A binder for this site on the ribosome silencing factor from Desulfonatronovibrio faces a mixed chemical surface. Aromatic and aliphatic side chains, which favor being covered, lie near acidic groups and polar loops, which need new partners when water is displaced.

The target sequence is: MNDKPESLKKVNIILNNKLKMLGGLLSDKKARDILLFNVSNYSSVFEGIIVATAHGNRHCRALADHLLDEIKKQNLEYLGMEGYQEGEWILLDLNEIIIHLFTEETRLFYNLEGFWTKGSKIELTETPGTNS

The starting design, a 70-residue minibinder that meets the target with two helices, is: QEELAEPLYEAVEEMREFMQRFARTYGEKLLKSGEDLPEPLLAKLQIFVRKIFRIYARKISAALESLAKQ

Modelled complex:
């Protein structure tokens, strides 16, 4: 019986589009090494994880500011932010999606994305098979 | 009844597995340091624990709220 696969496909498409939109915002503001993970089939706690690198502390805060403006504009669920003042690791909690903004040295130290390597990686510039 | 609580159990288990991997990654460094840890390393590990625990705690709390609404 295939009753659930169809609704799960719709949920994944919506999640993936949201991840791509947020990743695109980060790319527009010159974040580097942007990783988008759909972890909904792997994690029972999160559905999407975004990791990106800022050029320094000021840029990290600027990326967070840009994301906050778009979160408000798009009326996305937003539960909080941590680490803004230091600008070395800023975490934005959008409930289903967690966004991690790092300076390069801090990203390398924690290697946080290594904890979700089994998730589905999403490509920013190409989406095989679904947008044609 | 256990079916209704499954999301809570899964969230707790995922947090446990995550923290076990954290402990494996850094626990040997902590044990080899004995009583003294370099302050920069300890501070960075405490930041990791605080941030990761916070988001898991929120998710566990949300699972409890969902269970209470049934």
């Amino acid at each position: 019986m295939n009753d659930k696969p169809e609704s799960l496909k719709k949920v994944n498409i919506i999640l993936n589009n949201k991840l791509k939109m947020l990743g695109g915002l980060l790319s527009d503001k010159k974040a580097r090494d942007i990783l988008l993970f759909n972890v909904s089939n792997y994690s029972s706690v999160f559905e999407g994880i975004i990791v990106a690198t800022a050029h320094g502390n000021r840029h990290c805060r600027a990326l967070a500011d840009h994301l906050l403006d778009e979160i408000k504009k798009q009326n996305l669920e937003y539960l909080g932010m941590e680490g803004y003042q230091e600008g070395e690791w800023i975490l934005l909690d959008l409930n289903e999606i967690i966004i991690h903004l790092f300076t390069e040295e801090t990203r390398l130290f924690y290697n946080l994305e290594g904890f979700w390597t089994k998730g589905s990686k999403i490509e920013l510039t190409e989406t095989p098979g679904t947008n044609s | 009844q256990e079916e209704l609580a499954e999301p809570l159990y899964e969230a707790v288990e995922e947090m446990r597995e995550f923290m076990q991997r954290f402990a494996r990654t850094y626990g040997e460094k902590l044990l080899k340091s004995g009583e003294d840890l370099p302050e920069p390393l300890l501070a960075k590990l405490q930041i990791f624990v605080r941030k990761i625990f916070r988001i898991y705690a929120r998710k566990i709390s949300a699972a409890l709220e969902s269970l209470a609404k049934q």

All structures and outcomes here are computed from models of the binding interface, and none is measured. Each step mutates the current lead, meaning the best design so far, and is compared with it.

## Step 1

What follows from changing the binder's arginine 21 to glutamate, lysine 51 to methionine and glutamate 65 to arginine?

The variant ranks lower, so the starting design stays. On helix 2, Met51 still lies against target Glu82 and Trp89, but it lacks the amine that hydrogen bonds to the Trp89 backbone. On helix 1, Glu21 similarly touches target Phe115 without arginine's backbone bond, while position 65 makes no lasting contact. The lost hydrogen bonds may contribute together.

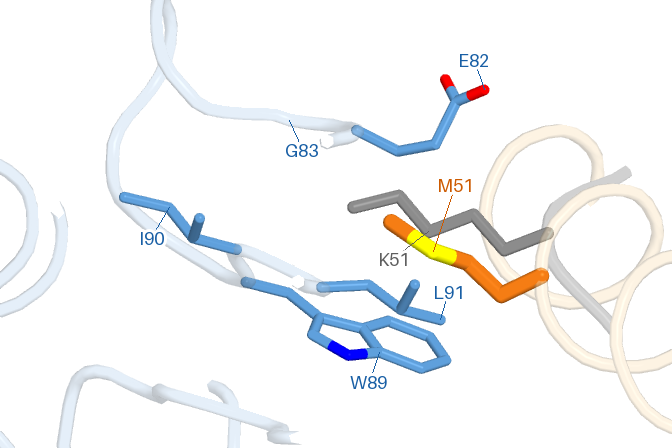
Lysine 51 to methionine near target Glu82 and Trp89, with the old side chain gray, the new one orange and target residues blue. Each close-up shows one of several predicted models, with close polar atoms joined by dashes; only those that persist from model to model count as bonds in the text.

## Step 2

How does the design fare with alanine 11 to lysine, threonine 25 to isoleucine and leucine 41 to valine?

It shows a predicted gain and becomes the current lead. Where alanine hardly reaches the target's Ser44 and Val45 loop, Lys11 rests along it and bonds to the Ser44 backbone. Ile25 adds nonpolar contact with target Phe115, and Val41 keeps the contact with target Phe109. Broader coverage by helix 1 is a plausible cause.

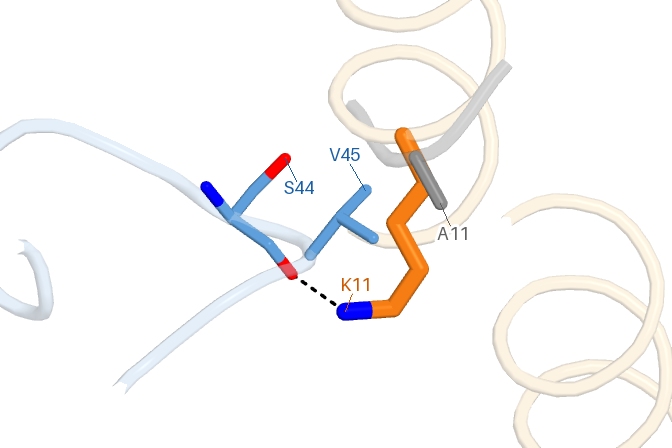
Alanine 11 to lysine beside target Ser44 and Val45.

## Step 3

What is the effect of glutamate 14 to aspartate, lysine 29 to arginine and leucine 45 to asparagine?

This variant underperforms in silico and is dropped. The shorter Asp14 keeps some of glutamate's hydrogen bonds but loses those to the target's Ser44 side chain and Val45 backbone. Polar Asn45 only grazes target Phe109, although Arg29 now meets that ring. Reduced reach and poorer nonpolar packing could both matter.

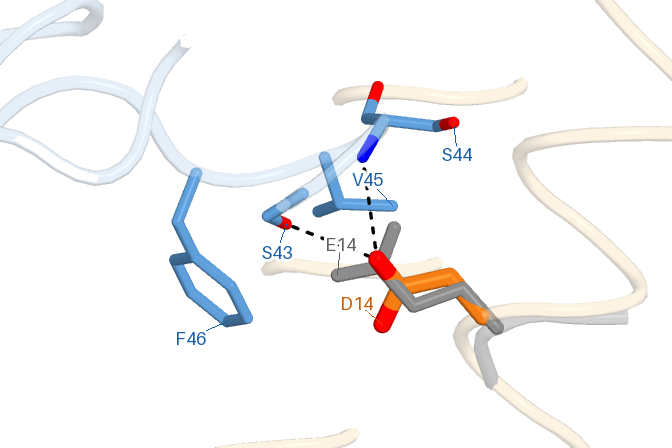
Glutamate 14 to aspartate at target Ser43, Ser44 and Val45.

## Step 4

Where do phenylalanine 18 to leucine, tyrosine 26 to aspartate and tyrosine 56 to leucine leave the design?

It ranks far lower and is set aside. The model cannot place it reliably, so its contacts are unknown. In the current lead, Phe18 meets target Phe115, Tyr26 bonds to the backbone of target Tyr110, and Tyr56 covers target Val45 and Phe46. Removing these broad rings together probably costs both helices their fit.

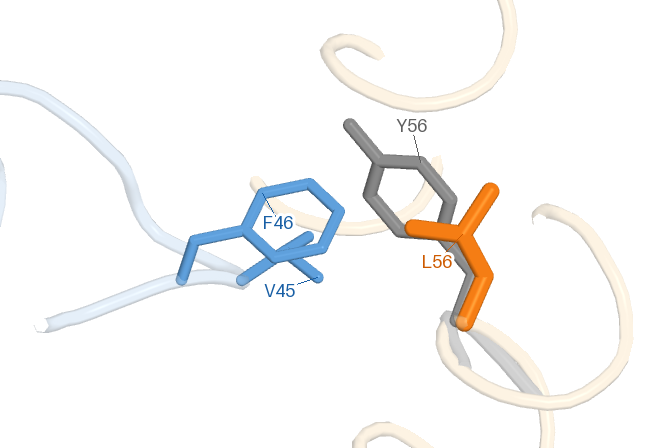
Tyrosine 56 to leucine, with target Val45 and Phe46.

## Step 5

What happens with tyrosine 9 to arginine, arginine 21 to glutamate and phenylalanine 22 to alanine?

The design is predicted to bind more tightly, and all three mutations carry forward. Small Ala22 settles against target Phe115, which the bulky phenylalanine only brushes, perhaps allowing a closer fit. Glu21 keeps touching that ring, and position 9 stays off the interface. Elsewhere, binder Lys29 gains target Phe109 while binder Phe48 loses Phe115. Glu21 also appears in the loss at step 1, so it earns no separate credit.

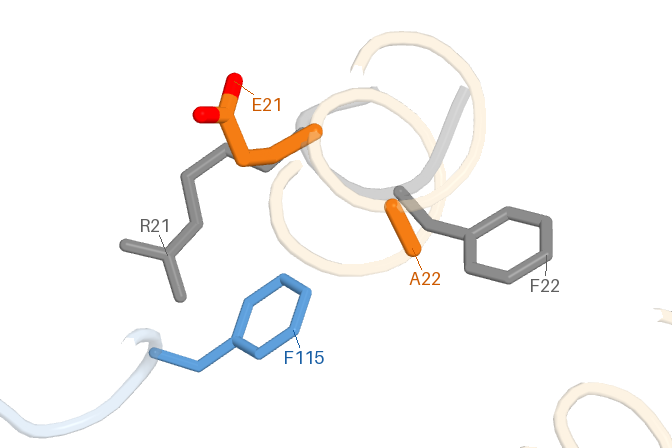
Arginine 21 to glutamate and phenylalanine 22 to alanine around target Phe115.

## Step 6

How does the model respond to alanine 22 to valine, lysine 29 to glutamate and lysine 59 to proline?

It gives a large predicted loss, and the current lead stands. Pro59 gives up lysine's salt bridge to target Glu47 and its bonds to the backbone of target Val45 and Asn95. Lacking an amide hydrogen, proline may also distort helix 2. Glu29 still touches target Phe109, but binder Val22 and Ile25 come away from target Phe115, suggesting that helix 1 shifts too.

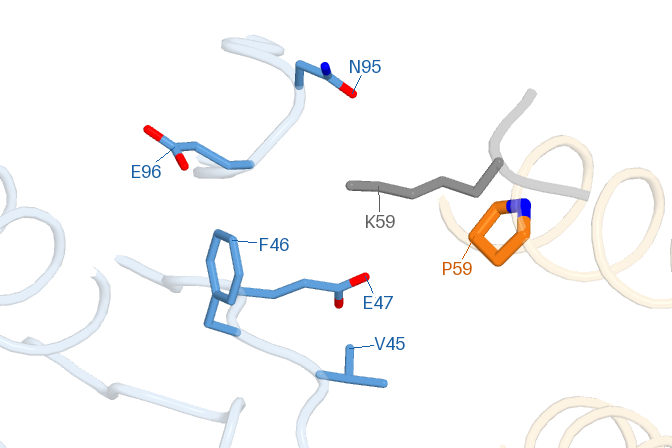
Lysine 59 to proline near target Val45, Glu47 and Asn95.

## Step 7

What comes of lysine 51 to methionine, isoleucine 55 to valine and alanine 62 to glutamate?

By the model, the variant is less likely to bind, and it is not kept. Met51 trades hydrogen bonds to the backbone of target Glu82 and Trp89 for packing that extends to Leu91. Val55 retains isoleucine's partners, target Phe46, Leu91 and Ile98, and Glu62 scarcely reaches the target. Binder Phe48 also loses target Leu112, so no single cause stands out.

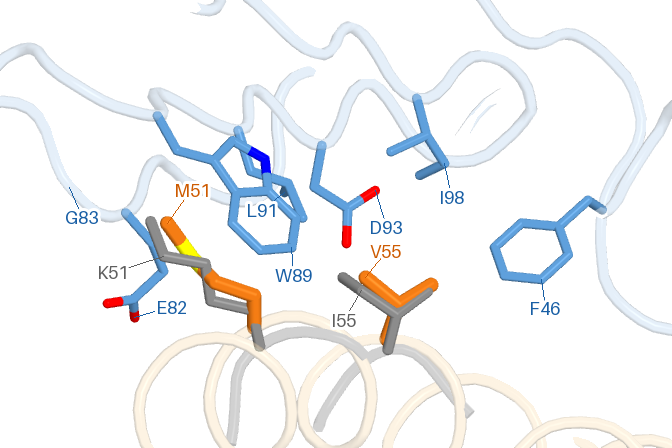
Lysine 51 to methionine and isoleucine 55 to valine among target Phe46, Glu82, Trp89 and Leu91.

## Step 8

How do isoleucine 47 to tyrosine, phenylalanine 48 to valine and arginine 58 to phenylalanine affect the ranking?

The variant ranks far lower and is discarded, with no trustworthy bound arrangement. In the current lead, Ile47 touches target Trp89, Phe48 sits among target Trp89, Tyr110 and Leu112, and Arg58 forms a salt bridge with target Asp93. Valine would probably underfill that hydrophobic cluster, tyrosine might crowd its edge, and phenylalanine cannot supply arginine's charge.

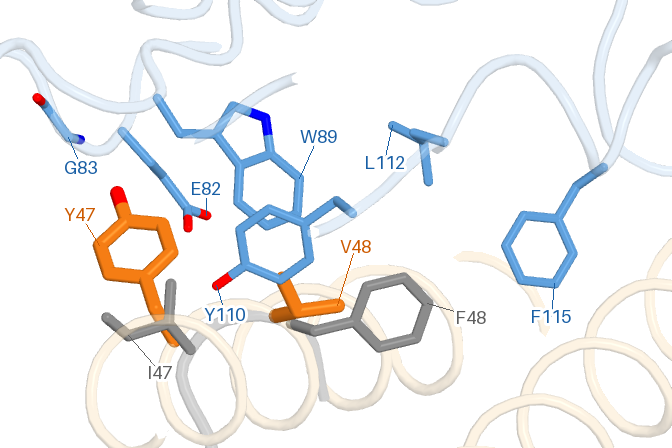
Phenylalanine 48 to valine and isoleucine 47 to tyrosine, laid onto the earlier design's pose near target Trp89, Tyr110 and Leu112.

## Step 9

What if the mutations are valine 41 to arginine, tyrosine 56 to glutamate and arginine 58 to tyrosine?

Binding is predicted to be much weaker, so the current lead holds. The variant's placement is uncertain, leaving only the old contacts as a guide. Charges replace side chains that cover target Phe109, Val45 and Phe46, while the charge that pairs with target Asp93 disappears. The chemistry thus appears mismatched at both kinds of surface.

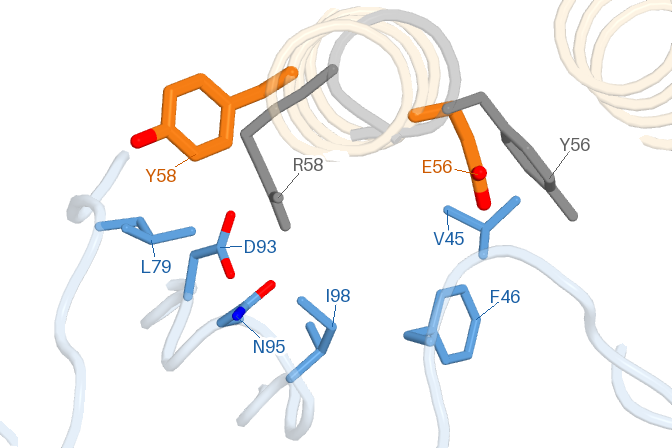
Arginine 58 to tyrosine and tyrosine 56 to glutamate, with target Val45, Phe46 and Asp93.

## Step 10

What results from glutamate 14 to aspartate, phenylalanine 18 to histidine and arginine 54 to proline?

The design underperforms badly in silico and is rejected. Pro54 loses the salt bridge to target Glu82 and may disrupt helix 2. Asp14 again misses the side chain of target Ser44. His18 still meets target Phe115 and Trp116, though its more polar ring may suit them less well.

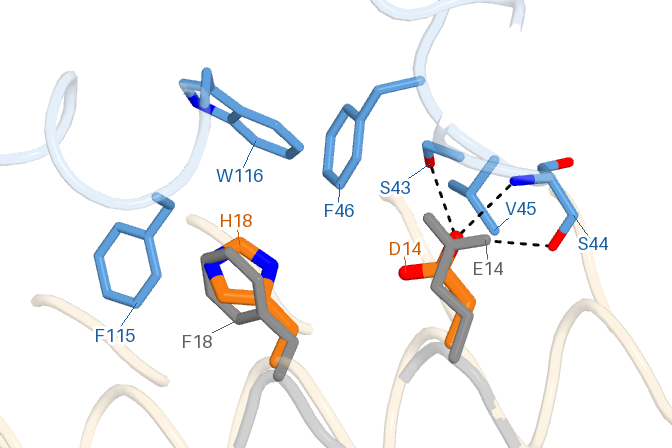
Glutamate 14 to aspartate and phenylalanine 18 to histidine near target Ser43, Ser44, Phe115 and Trp116.

## Step 11

How does a variant with glutamate 10 to alanine, glutamate 21 to lysine and lysine 51 to methionine compare?

It suffers a large predicted loss and goes no further. Met51 again forfeits bonds to the target backbone, and binder Lys59 loses its salt bridge to target Glu47. However, the Ala10 backbone gains a bond to target Ser44, and Lys21 still touches target Phe115 despite the reversed charge. These modest changes do not explain the size of the drop.

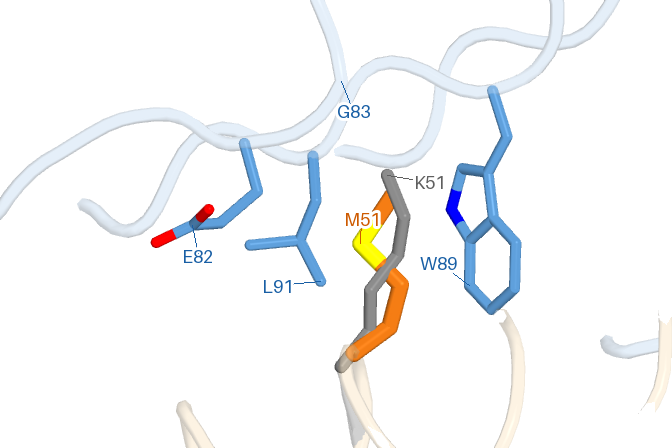
Lysine 51 to methionine beside target Glu82, Trp89 and Leu91.

## Step 12

What do glutamate 14 to arginine, phenylalanine 48 to arginine and isoleucine 55 to lysine do?

They make binding far less likely by the model, which finds no dependable complex, and none is retained. Phe48 and Ile55 face hydrophobic target residues, including Trp89 and Leu91 respectively, where burying a charge should be costly. Arginine also cannot mimic Glu14 as a hydrogen bond acceptor for target Ser43 and Ser44.

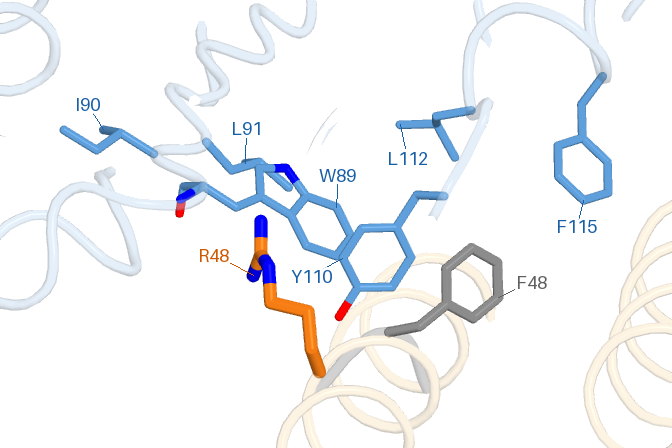
Phenylalanine 48 to arginine, overlaid on the earlier design's pose among target Trp89, Tyr110, Leu112 and Phe115.

## Step 13

Where does the design land with glutamate 10 to alanine, proline 38 to lysine and isoleucine 52 to methionine?

It outperforms the current lead in silico and replaces it. The Ala10 backbone bonds to target Ser44, while Met52 touches target Trp89 as isoleucine does. Lys38 makes no lasting contact, though replacing proline may help helix 2. Elsewhere, binder Leu45 gains target Phe109, and binder Lys59 reaches target Phe46 and switches its salt bridge from Glu47 to Asp93. The benefit may lie in this overall adjustment, since Ala10 also features in the loss at step 11.

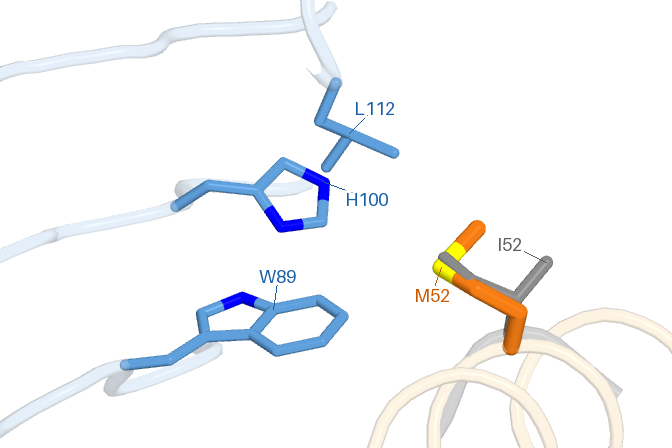
Isoleucine 52 to methionine near target Trp89, His100 and Leu112.

## Step 14

What is predicted for leucine 37 to glutamate, glutamine 46 to lysine and lysine 51 to methionine?

The ranking is about the same, so the current lead stays. Binder positions 37 and 46 do not engage the target. Met51 loses the bond to the backbone of target Trp89 but adds packing on Glu82 and Leu91, and binder Arg58 gains a bond to target Asn95. These changes may offset one another, and Met51 evidently does not always bring a loss.

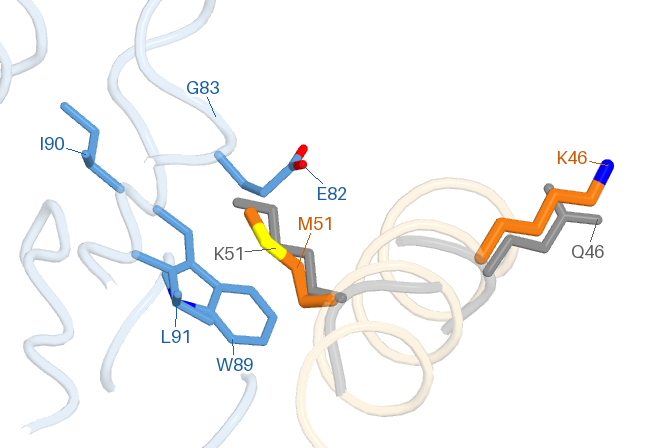
Lysine 51 to methionine and glutamine 46 to lysine, with target Glu82, Trp89 and Leu91.

## Step 15

How do proline 40 to lysine, glutamine 46 to lysine and lysine 51 to methionine fare together?

There is no clear predicted gain or loss, and the mutations are not adopted. Lys40 and Lys46 find no stable target partner, while Met51 again exchanges its bond to target Trp89 for wider packing. In this background, the exchange seems tolerated.

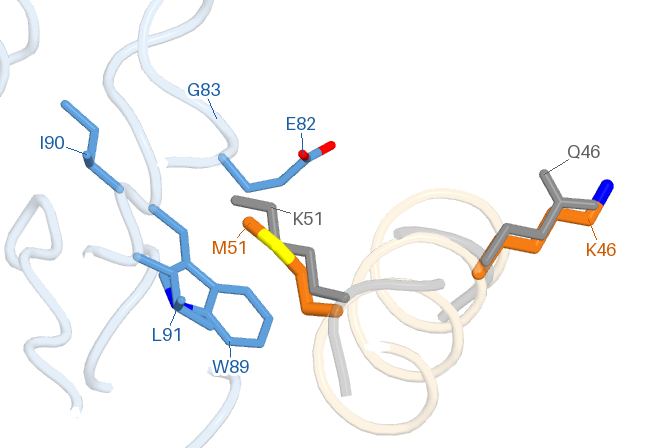
Lysine 51 to methionine and glutamine 46 to lysine, shown with target Glu82, Gly83 and Trp89.

## Step 16

What follows from glutamine 1 to serine, isoleucine 55 to alanine and serine 61 to methionine?

The variant ranks roughly level with the current lead, which is kept. Ala55 still touches target Phe46 but no longer reaches Leu91 or Asp93, and binder positions 1 and 61 stay off the interface. Binder Arg58 gains a salt bridge to target Glu82, which may compensate for the lost bulk.

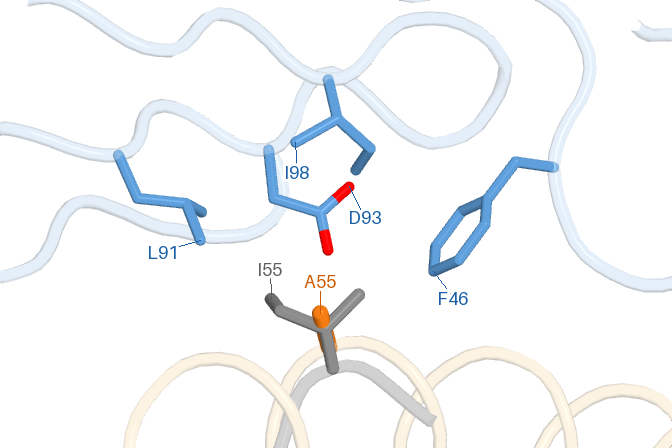
Isoleucine 55 to alanine near target Phe46, Leu91, Asp93 and Ile98.

## What this target wants

The best design comes from step 13 and ranks far higher than the start, combining the mutations of steps 2, 5 and 13.

Its sequence is: QEELAEPLRAKVEEMREFMQEAARIYGEKLLKSGEDLKEPVLAKLQIFVRKMFRIYARKISAALESLAKQ

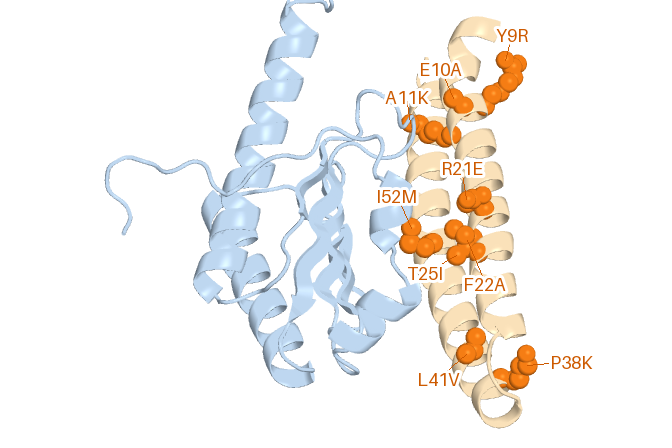
The final complex, with the target pale blue, the binder pale orange and side chains that differ from the start as orange spheres.

The predictions favor a hydrophobic center, although grouped mutations make each position's role an inference. The binder's aromatic Phe18, Tyr26 and Phe48 cover the target's Trp89, Tyr110, Phe115 and Trp116, while binder Tyr56 covers target Val45 and Phe46. A small residue at binder position 22 and nonpolar ones at 25, 41, 45, 47 and 52 complete this surface.

Around it, the models favor long polar side chains: binder Lys11 and Glu14 at the target's Ser43 to Val45 loop, and binder Arg54, Arg58 and Lys59 opposite target Glu82 and Asp93. Binder positions 51 and 55 appear more forgiving in the best design, accepting methionine and alanine respectively without a predicted gain.

The predictions argue against prolines at binder positions 54 and 59, shortening Glu14, removing the central aromatic rings or the positive charge at 58, and placing charges at 48, 55 or 56.